# Designing a minibinder for a HEPN domain-containing protein

The target is a HEPN domain-containing protein from Methanocaldococcaceae.

Target sequence: MGFKCEEFKEIADNLPNFKSLPNEGRYRAAIGRYYYYTFLTVRDMIYRVDKREDIEKYYSSGLIHSFIRIYLNKFSKNIGSDELNIASMLLSKLHFLRKLADYNTNEKITYKHVLRAKRYSQSIIEILNNLEYNGVVGFETILKHLKEHGKEEGDEYKYFPRV

Starting binder: MILSLLRLLRKYKGNPEKVADIFVAVFGDVDDVDDDFFDDGESYESQREQILEAIAALRKEGSETAKRFLAVFEKALAVVEEKIAAEQ

In silico complex, binder last:
């Protein structure tokens, strides 16, 4: 059993209140942990199901960050899900916050930014877990269902997005 | 983002708990309205018209949830008006 990315969420939830450390440093680090918790969770939901050879290169490169967002966006169009489109856009906003927190030393990062990152993270995960398509609930479960349906038609990835 | 939100508001018309869940997912306050809020695949004029329709419906409802959405959509209207003017 490997690293559980939920440890990142626990760090993010508690670090802003660890007052023996510098304020803004705590906030910047917390935002980063919310992003990586969310990113790894979504990546793993996809990777456990979608094993296509032509996308394997993304999982081992820095392109995985943009790939995950594009994947959610394209899949939202495939199944006609406005909920999933919102999740993909929230992931883009969370990624932007992480870049701001990591690299922009001219911007003051406050606890309001941490709360925004937390809200985006929680909302993305909640949307994906409650996502419903043709009576099937949960993003990963929907992927598995579509893969099985495609298998019955001779192409297990028939209903998956081209990426 | 705006078009998906508008479609979800129509889809869940009459179900304020679902509408509130969508709101909480996207907005903490009006400051969350930014450039990425609008959709690239549709004109700002078209998005403006749909925002105006949503505002009219929300004013008619008058609930606390509707008031929170109204503040956000009024901000979105101001921002989209600025974007339309910048294209002139």
């Amino acid at each position: 059993m490997g690293f559980k990315c939920e440890e990142f969420k626990e760090i993010a939830d508690n670090l802003p209140n660890f007052k023996s450390l510098p304020n803004e440093g705590r906030y910047r680090a917390a935002i980063g942990r919310y992003y990586y918790y969310t990113f790894l969770t979504v990546r793993d939901m996809i990777y456990r199901v979608d094993k296509r050879e032509d996308i394997e290169k993304y999982y081992s490169s820095g392109l995985i960050h943009s790939f995950i967002r594009i994947y959610l966006n394209k899949f939202s169009k495939n199944i006609g899900s406005d909920e999933l489109n919102i999740a993909s856009m929230l992931l883009s906003k969370l990624h932007f916050l992480r870049k701001l927190a990591d690299y922009n030393t001219n911007e003051k990062i406050t606890y309001k930014h941490v709360l925004r990152a937390k809200r985006y993270s929680q909302s993305i995960i909640e949307i994906l877990n409650n996502l419903e398509y043709n009576g099937v609930v949960g993003f990963e479960t929907i992927l598995k269902h579509l893969k099985e349906h495609g298998k019955e038609e001779g192409d297990e990835y028939k209903y998956f997005p081209r990426v | 983002m705006i078009l998906s939100l508008l479609r979800l508001l129509r889809k869940y018309k009459g179900n304020p708990e679902k509408v509130a869940d969508i709101f909480v997912a996207v907005f903490g306050d009006v400051d969350d309205v930014d450039d990425d809020f609008f959709d690239d695949g549709e004109s700002y004029e078209s998005q403006r018209e749909q925002i105006l329709e949503a505002i009219a419906a929300l004013r008619k409802e008058g609930s606390e949830t509707a008031k929170r959405f109204l503040a956000v959509f009024e901000k979105a209207l101001a921002v989209v008006e600025e974007k339309i003017a910048a294209e002139q």

All structures and binding outcomes here are computed predictions, not measurements.

## A25L

Q: In the binder's helix 2, A25 only grazes target L90, R119 and S123. What does leucine do here?

A: The variant ranks about the same, so the starting design remains the baseline. L25 rests against target S123, E126 and I127, with a backbone hydrogen bond to S123. Binder Y12 loses its hydrogen bond to target E83, perhaps offsetting the gain.

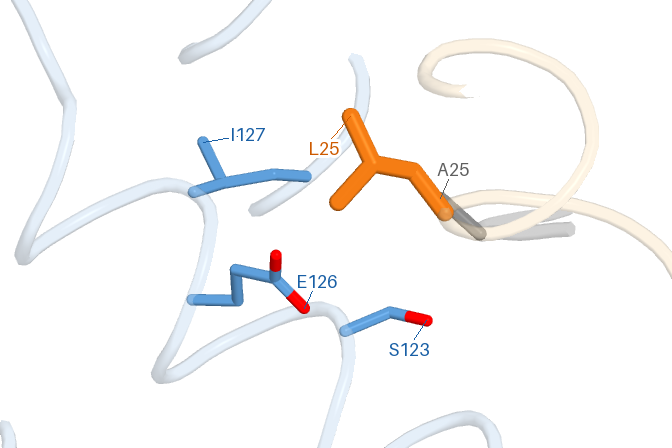
A25L beside target S123, E126 and I127, with the old side chain gray, the new one orange and target residues blue. These views use one predicted model apiece and draw its polar contacts as dashes; the text counts only contacts that most of the models share.

## S4H

Q: Binder S4, in helix 1, hydrogen-bonds to target D82 and N85 and touches I86. How does histidine compare?

A: It is predicted to bind worse, and the binder cannot be placed reliably. Serine's compact hydroxyl may fit this polar spot better than a ring.

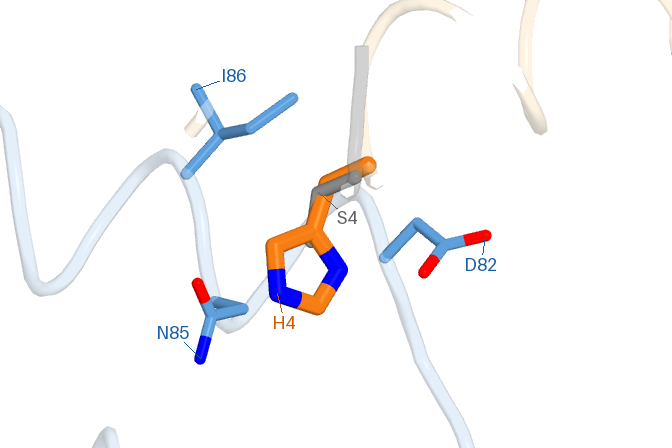
S4H with target D82, N85 and I86.

## L8I/I22M/D36M

Q: Binder L8 in helix 1 lies against target D82 and E83, I22 in helix 2 has no stable contact, and loop residue D36 brushes target M89. What happens when all three change?

A: This combination is predicted to strengthen binding and becomes the baseline. I8 keeps the same partners, while M22 reaches target E83, I86 and I127. M36 meets target K93, F96 and L97, with a backbone hydrogen bond to K93. The flexible methionines may bury more nonpolar surface, though no substitution is isolated.

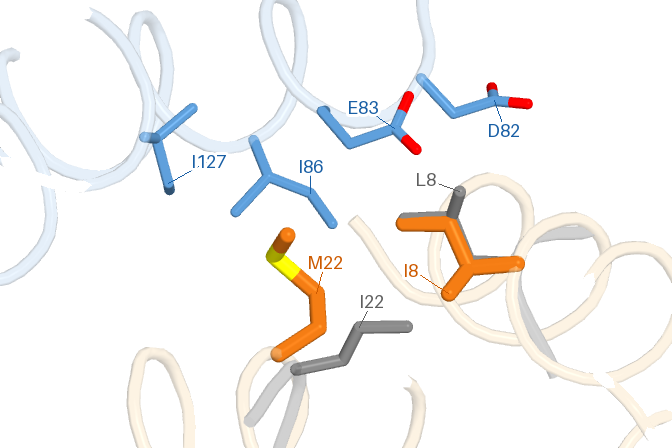
L8I and I22M with target D82, E83, I86 and I127.

## S4R/M22F/D32E

Q: Binder S4 bonds to target D82 and N85, M22 touches target E83, I86 and I127, and loop residue D32 forms salt bridges with target R116 and R119. How do larger residues fare?

A: The variant ranks worse. E32 keeps the salt bridges and adds a hydrogen bond to target Y120, but R4 loses the bond to D82 and F22 leaves I86. Either loss could contribute.

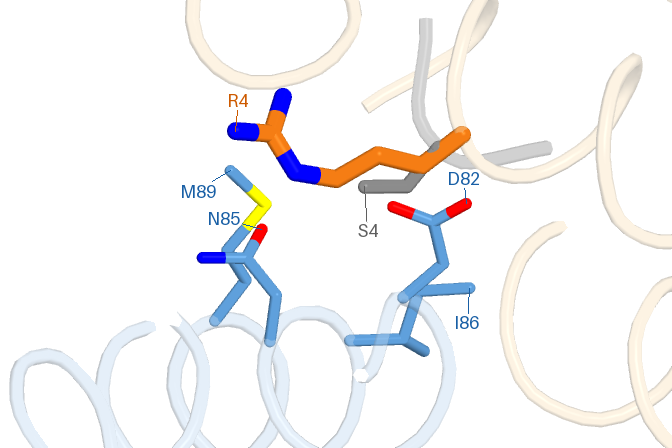
S4R with target D82, N85, I86 and M89.

## I2L/A25F/G28D

Q: Binder I2, in helix 1, has no consistent contact. In helix 2, A25 now makes a backbone hydrogen bond to target R119, which G28 skims. What does this trio do?

A: It is predicted to bind far better and is carried forward. F25 nestles among target I86, L90, R119, Y120 and S123, its backbone bonding to S123. D28 leans on R119, and L2 stays off the target. Burying the ring plausibly helps, but the gain belongs to the set.

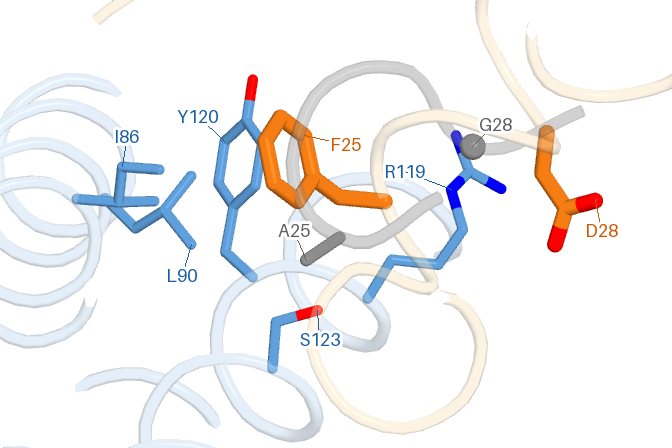
A25F and G28D with target I86, L90, R119, Y120 and S123.

## S4D/I8V/D28E

Q: Binder S4 bonds to target D82 and N85, I8 touches target D82 and E83, and D28 rests on target R119. What follows from changing them together?

A: The variant ranks far worse, with no dependable binding arrangement. D4 might repel target D82, and the shorter V8 might pack less well, but their effects cannot be separated from that of E28.

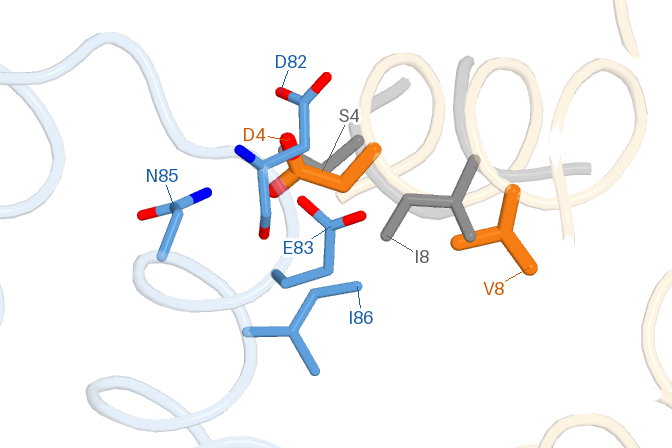
S4D and I8V, overlaid on the earlier design's pose, with target D82, E83, N85 and I86.

## R7D

Q: Binder R7, in helix 1, forms a salt bridge with target D82. What does reversing its charge do?

A: The substitution is predicted to weaken binding sharply. D7 makes no lasting contact, and binder S4 also loses its bond to D82. A new salt bridge between binder D28 and target R119 does not compensate, suggesting that the acidic patch needs a positive partner.

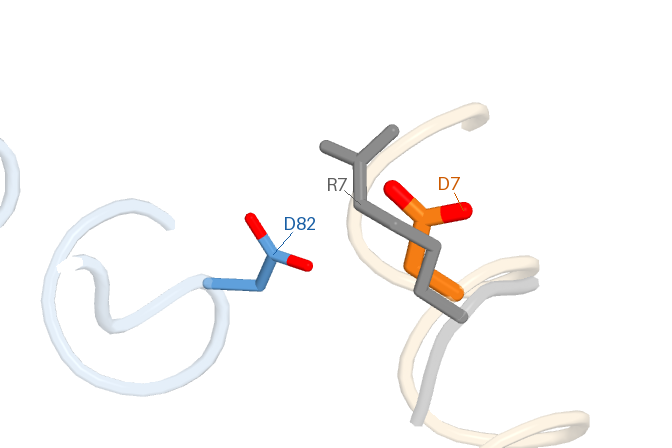
R7D with target D82.

## M1Q/F23T/D29Y

Q: The binder's terminal M1 touches target I86 and M89, and F23 in helix 2 touches target I86 and I127. Loop residue D29 pairs with target K112, R116 and R119. How does replacing them play out?

A: The variant is predicted to bind much worse, and its placement is uncertain. Losing nonpolar packing and a complementary charge at once is a likely cause.

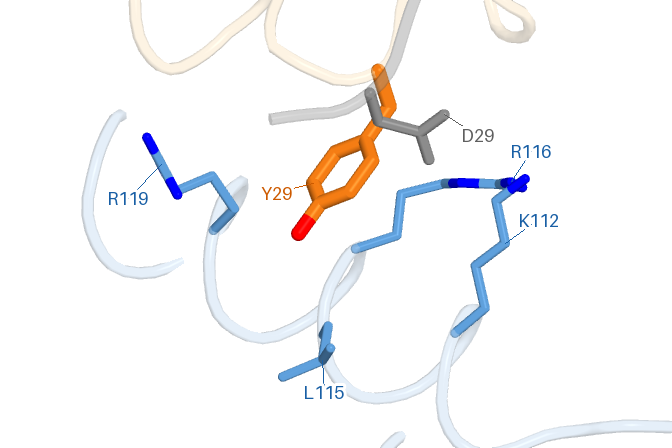
D29Y with target K112, L115, R116 and R119.

## Y12H/K18L/F25Y

Q: Binder Y12 (helix 1) and K18 (helix 2) lightly touch target E83 and E132, respectively, while F25 sits among target I86, L90, R119, Y120 and S123. What do these substitutions bring?

A: Together they rank far worse. H12 and L18 have no stable partners, and Y25 keeps only R119. Its hydroxyl may suit the partly nonpolar site poorly, though the other changes could matter too.

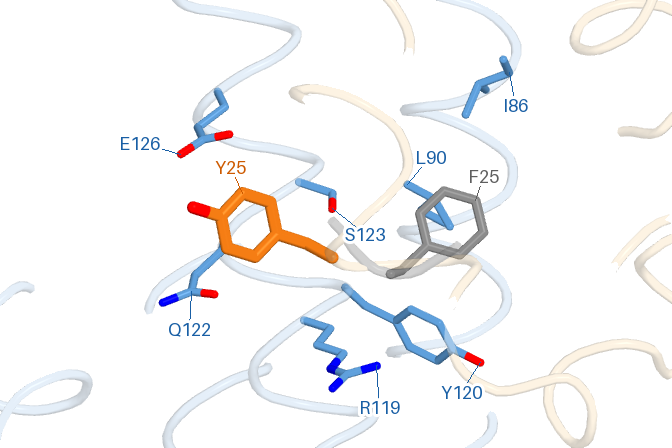
F25Y with target I86, L90, R119, Y120, Q122, S123 and E126.

## M22I

Q: Binder M22 touches target I127 and bonds through its backbone to target S123. What if it reverts to isoleucine?

A: The reversion is predicted to weaken binding greatly. I22 still touches I127, but the backbone bonds to S123 from binder positions 22 and 24 both disappear. Unbranched methionine may let helix 2 settle more closely.

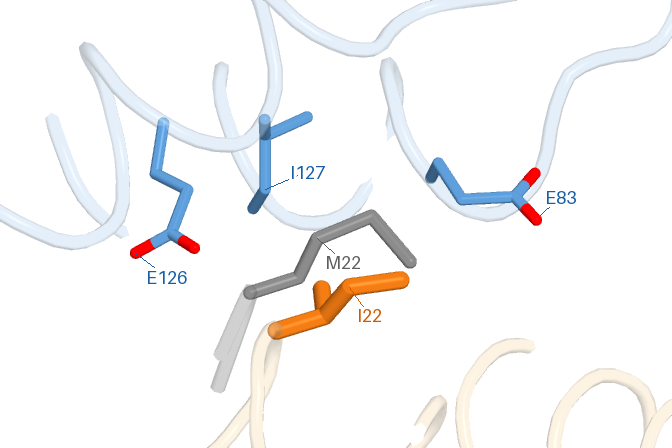
M22I with target E83, E126 and I127.

## F25W

Q: Binder F25 contacts target I86, L90, R119, Y120 and S123. How does a larger ring do?

A: Tryptophan ranks worse. W25 retains only L90 and Y120 and loses the backbone bond to S123, probably because it is too bulky to sit the same way.

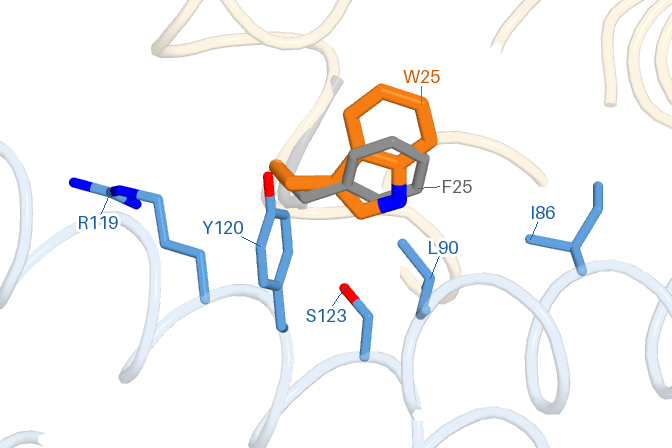
F25W with target I86, L90, R119, Y120 and S123.

## F25Q

Q: What about glutamine in place of binder F25, against that same patch around target L90 and Y120?

A: This variant is predicted to bind worse. Q25 makes just a backbone hydrogen bond to target R119, and binder M22 and V24 lose theirs to target S123. A flexible amide seems a poor replacement for the ring's nonpolar face.

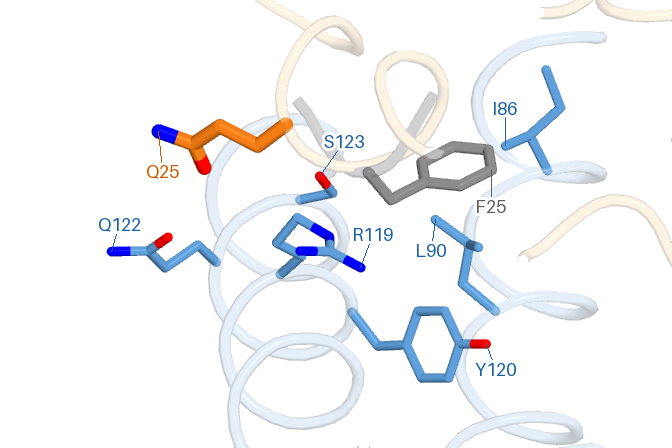
F25Q with target I86, L90, R119, Y120, Q122 and S123.

## F27L

Q: Binder F27, in helix 2, makes no regular contact with the target. Does leucine change anything?

A: The variant ranks far better and becomes the baseline. L27 also stays off the target. Binder D31 gains a backbone hydrogen bond to target R116, while binder D29 and D31 lose their salt bridges to target K112. These contacts do not explain the gain, which may come from packing within the binder.

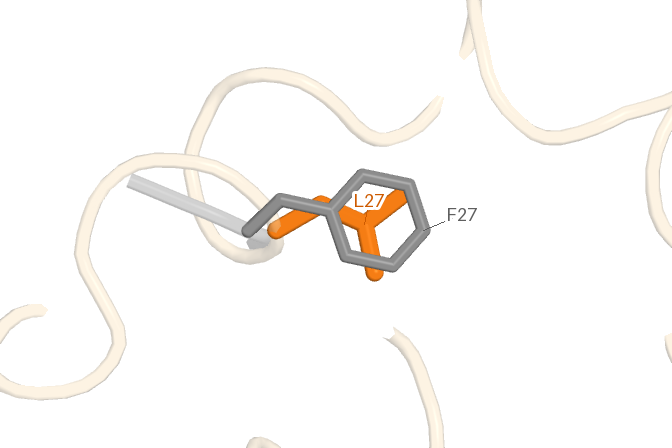
F27L, with no target residue near enough to draw.

## M1R/I8A/D29R

Q: Binder M1 lies on target I86 and M89, I8 on target D82 and E83, and D29 pairs with target R116. What is the effect of two arginines and an alanine?

A: They are predicted to weaken binding severely, leaving no trustworthy pose. R29 could repel R116, R1 brings charge to a nonpolar patch, and A8 offers less surface. Any of these may be responsible.

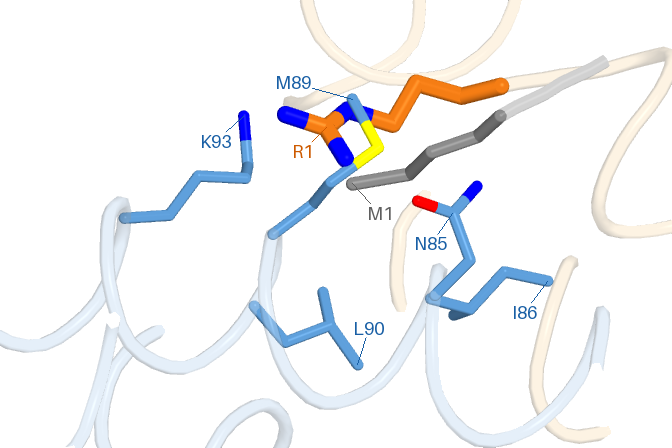
M1R, overlaid on the earlier design's pose, with target N85, I86, M89, L90 and K93.

## L5A/F23W/D31E

Q: Binder L5, in helix 1, grazes target I86, F23 presses against it, and loop residue D31 bonds through its backbone to target R116. How does this set fare?

A: It ranks far worse. A5 still brushes I86 and E31 forms a salt bridge with R116, but W23 loses steady contact, and binder M22 loses its bond to target S123. The larger ring may displace helix 2, though it is not tested alone.

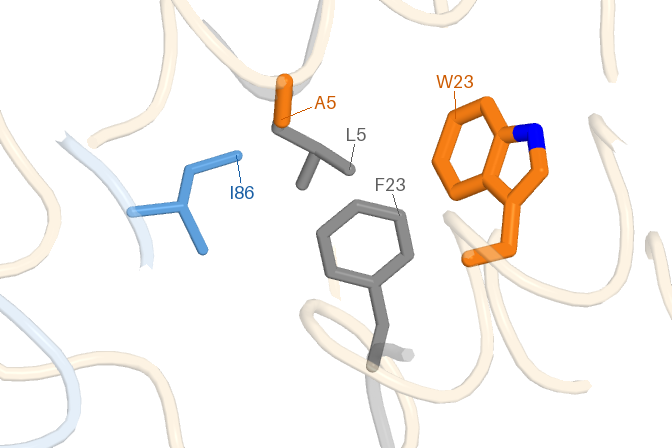
F23W and L5A with target I86, the old binder overlaid on the new pose.

## What the target wants

The best design carries I2L/L8I/I22M/A25F/F27L/G28D/D36M. It is predicted to bind far better than the start, with a confidently modelled interface.

Final binder: MLLSLLRILRKYKGNPEKVADMFVFVLDDVDDVDDMFFDDGESYESQREQILEAIAALRKEGSETAKRFLAVFEKALAVVEEKIAAEQ

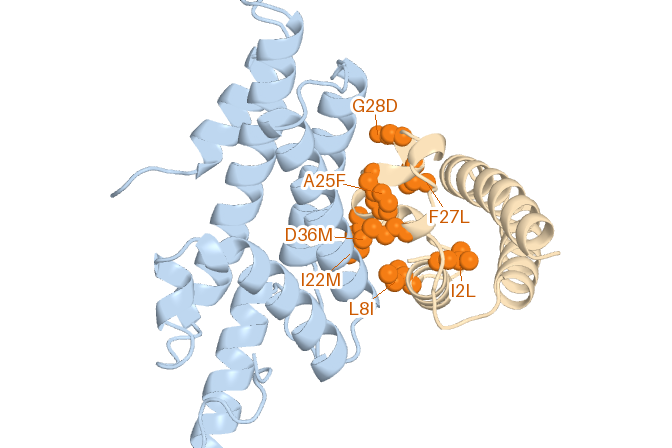
The final complex, with the target pale blue, the binder pale orange and the substituted side chains as orange spheres.

The predictions favor well-fitted nonpolar side chains at the center: binder F25 against target L90 and Y120, and binder M22 against target I127, with helix 2 close enough for backbone bonds to target S123. Binder M1, F23 and M36 extend this packing over target I86 and M89, though their individual importance is less certain. Away from the target, leucine is preferred to phenylalanine at binder position 27.

Around the center, the models favor complementary charge. Target D82 and E83 pair with binder R7 and K11, next to the small, polar S4 and aliphatic I8. Target R116 pairs with binder D29 and D32, and target K93 with binder D34.

The clearest things to avoid in the binder, going by the predictions, are histidine at 4, an acid at 7, isoleucine at 22, and tryptophan or glutamine at 25. Replacing M1, F23 or D29 also looks risky, but that evidence comes only from combined substitutions.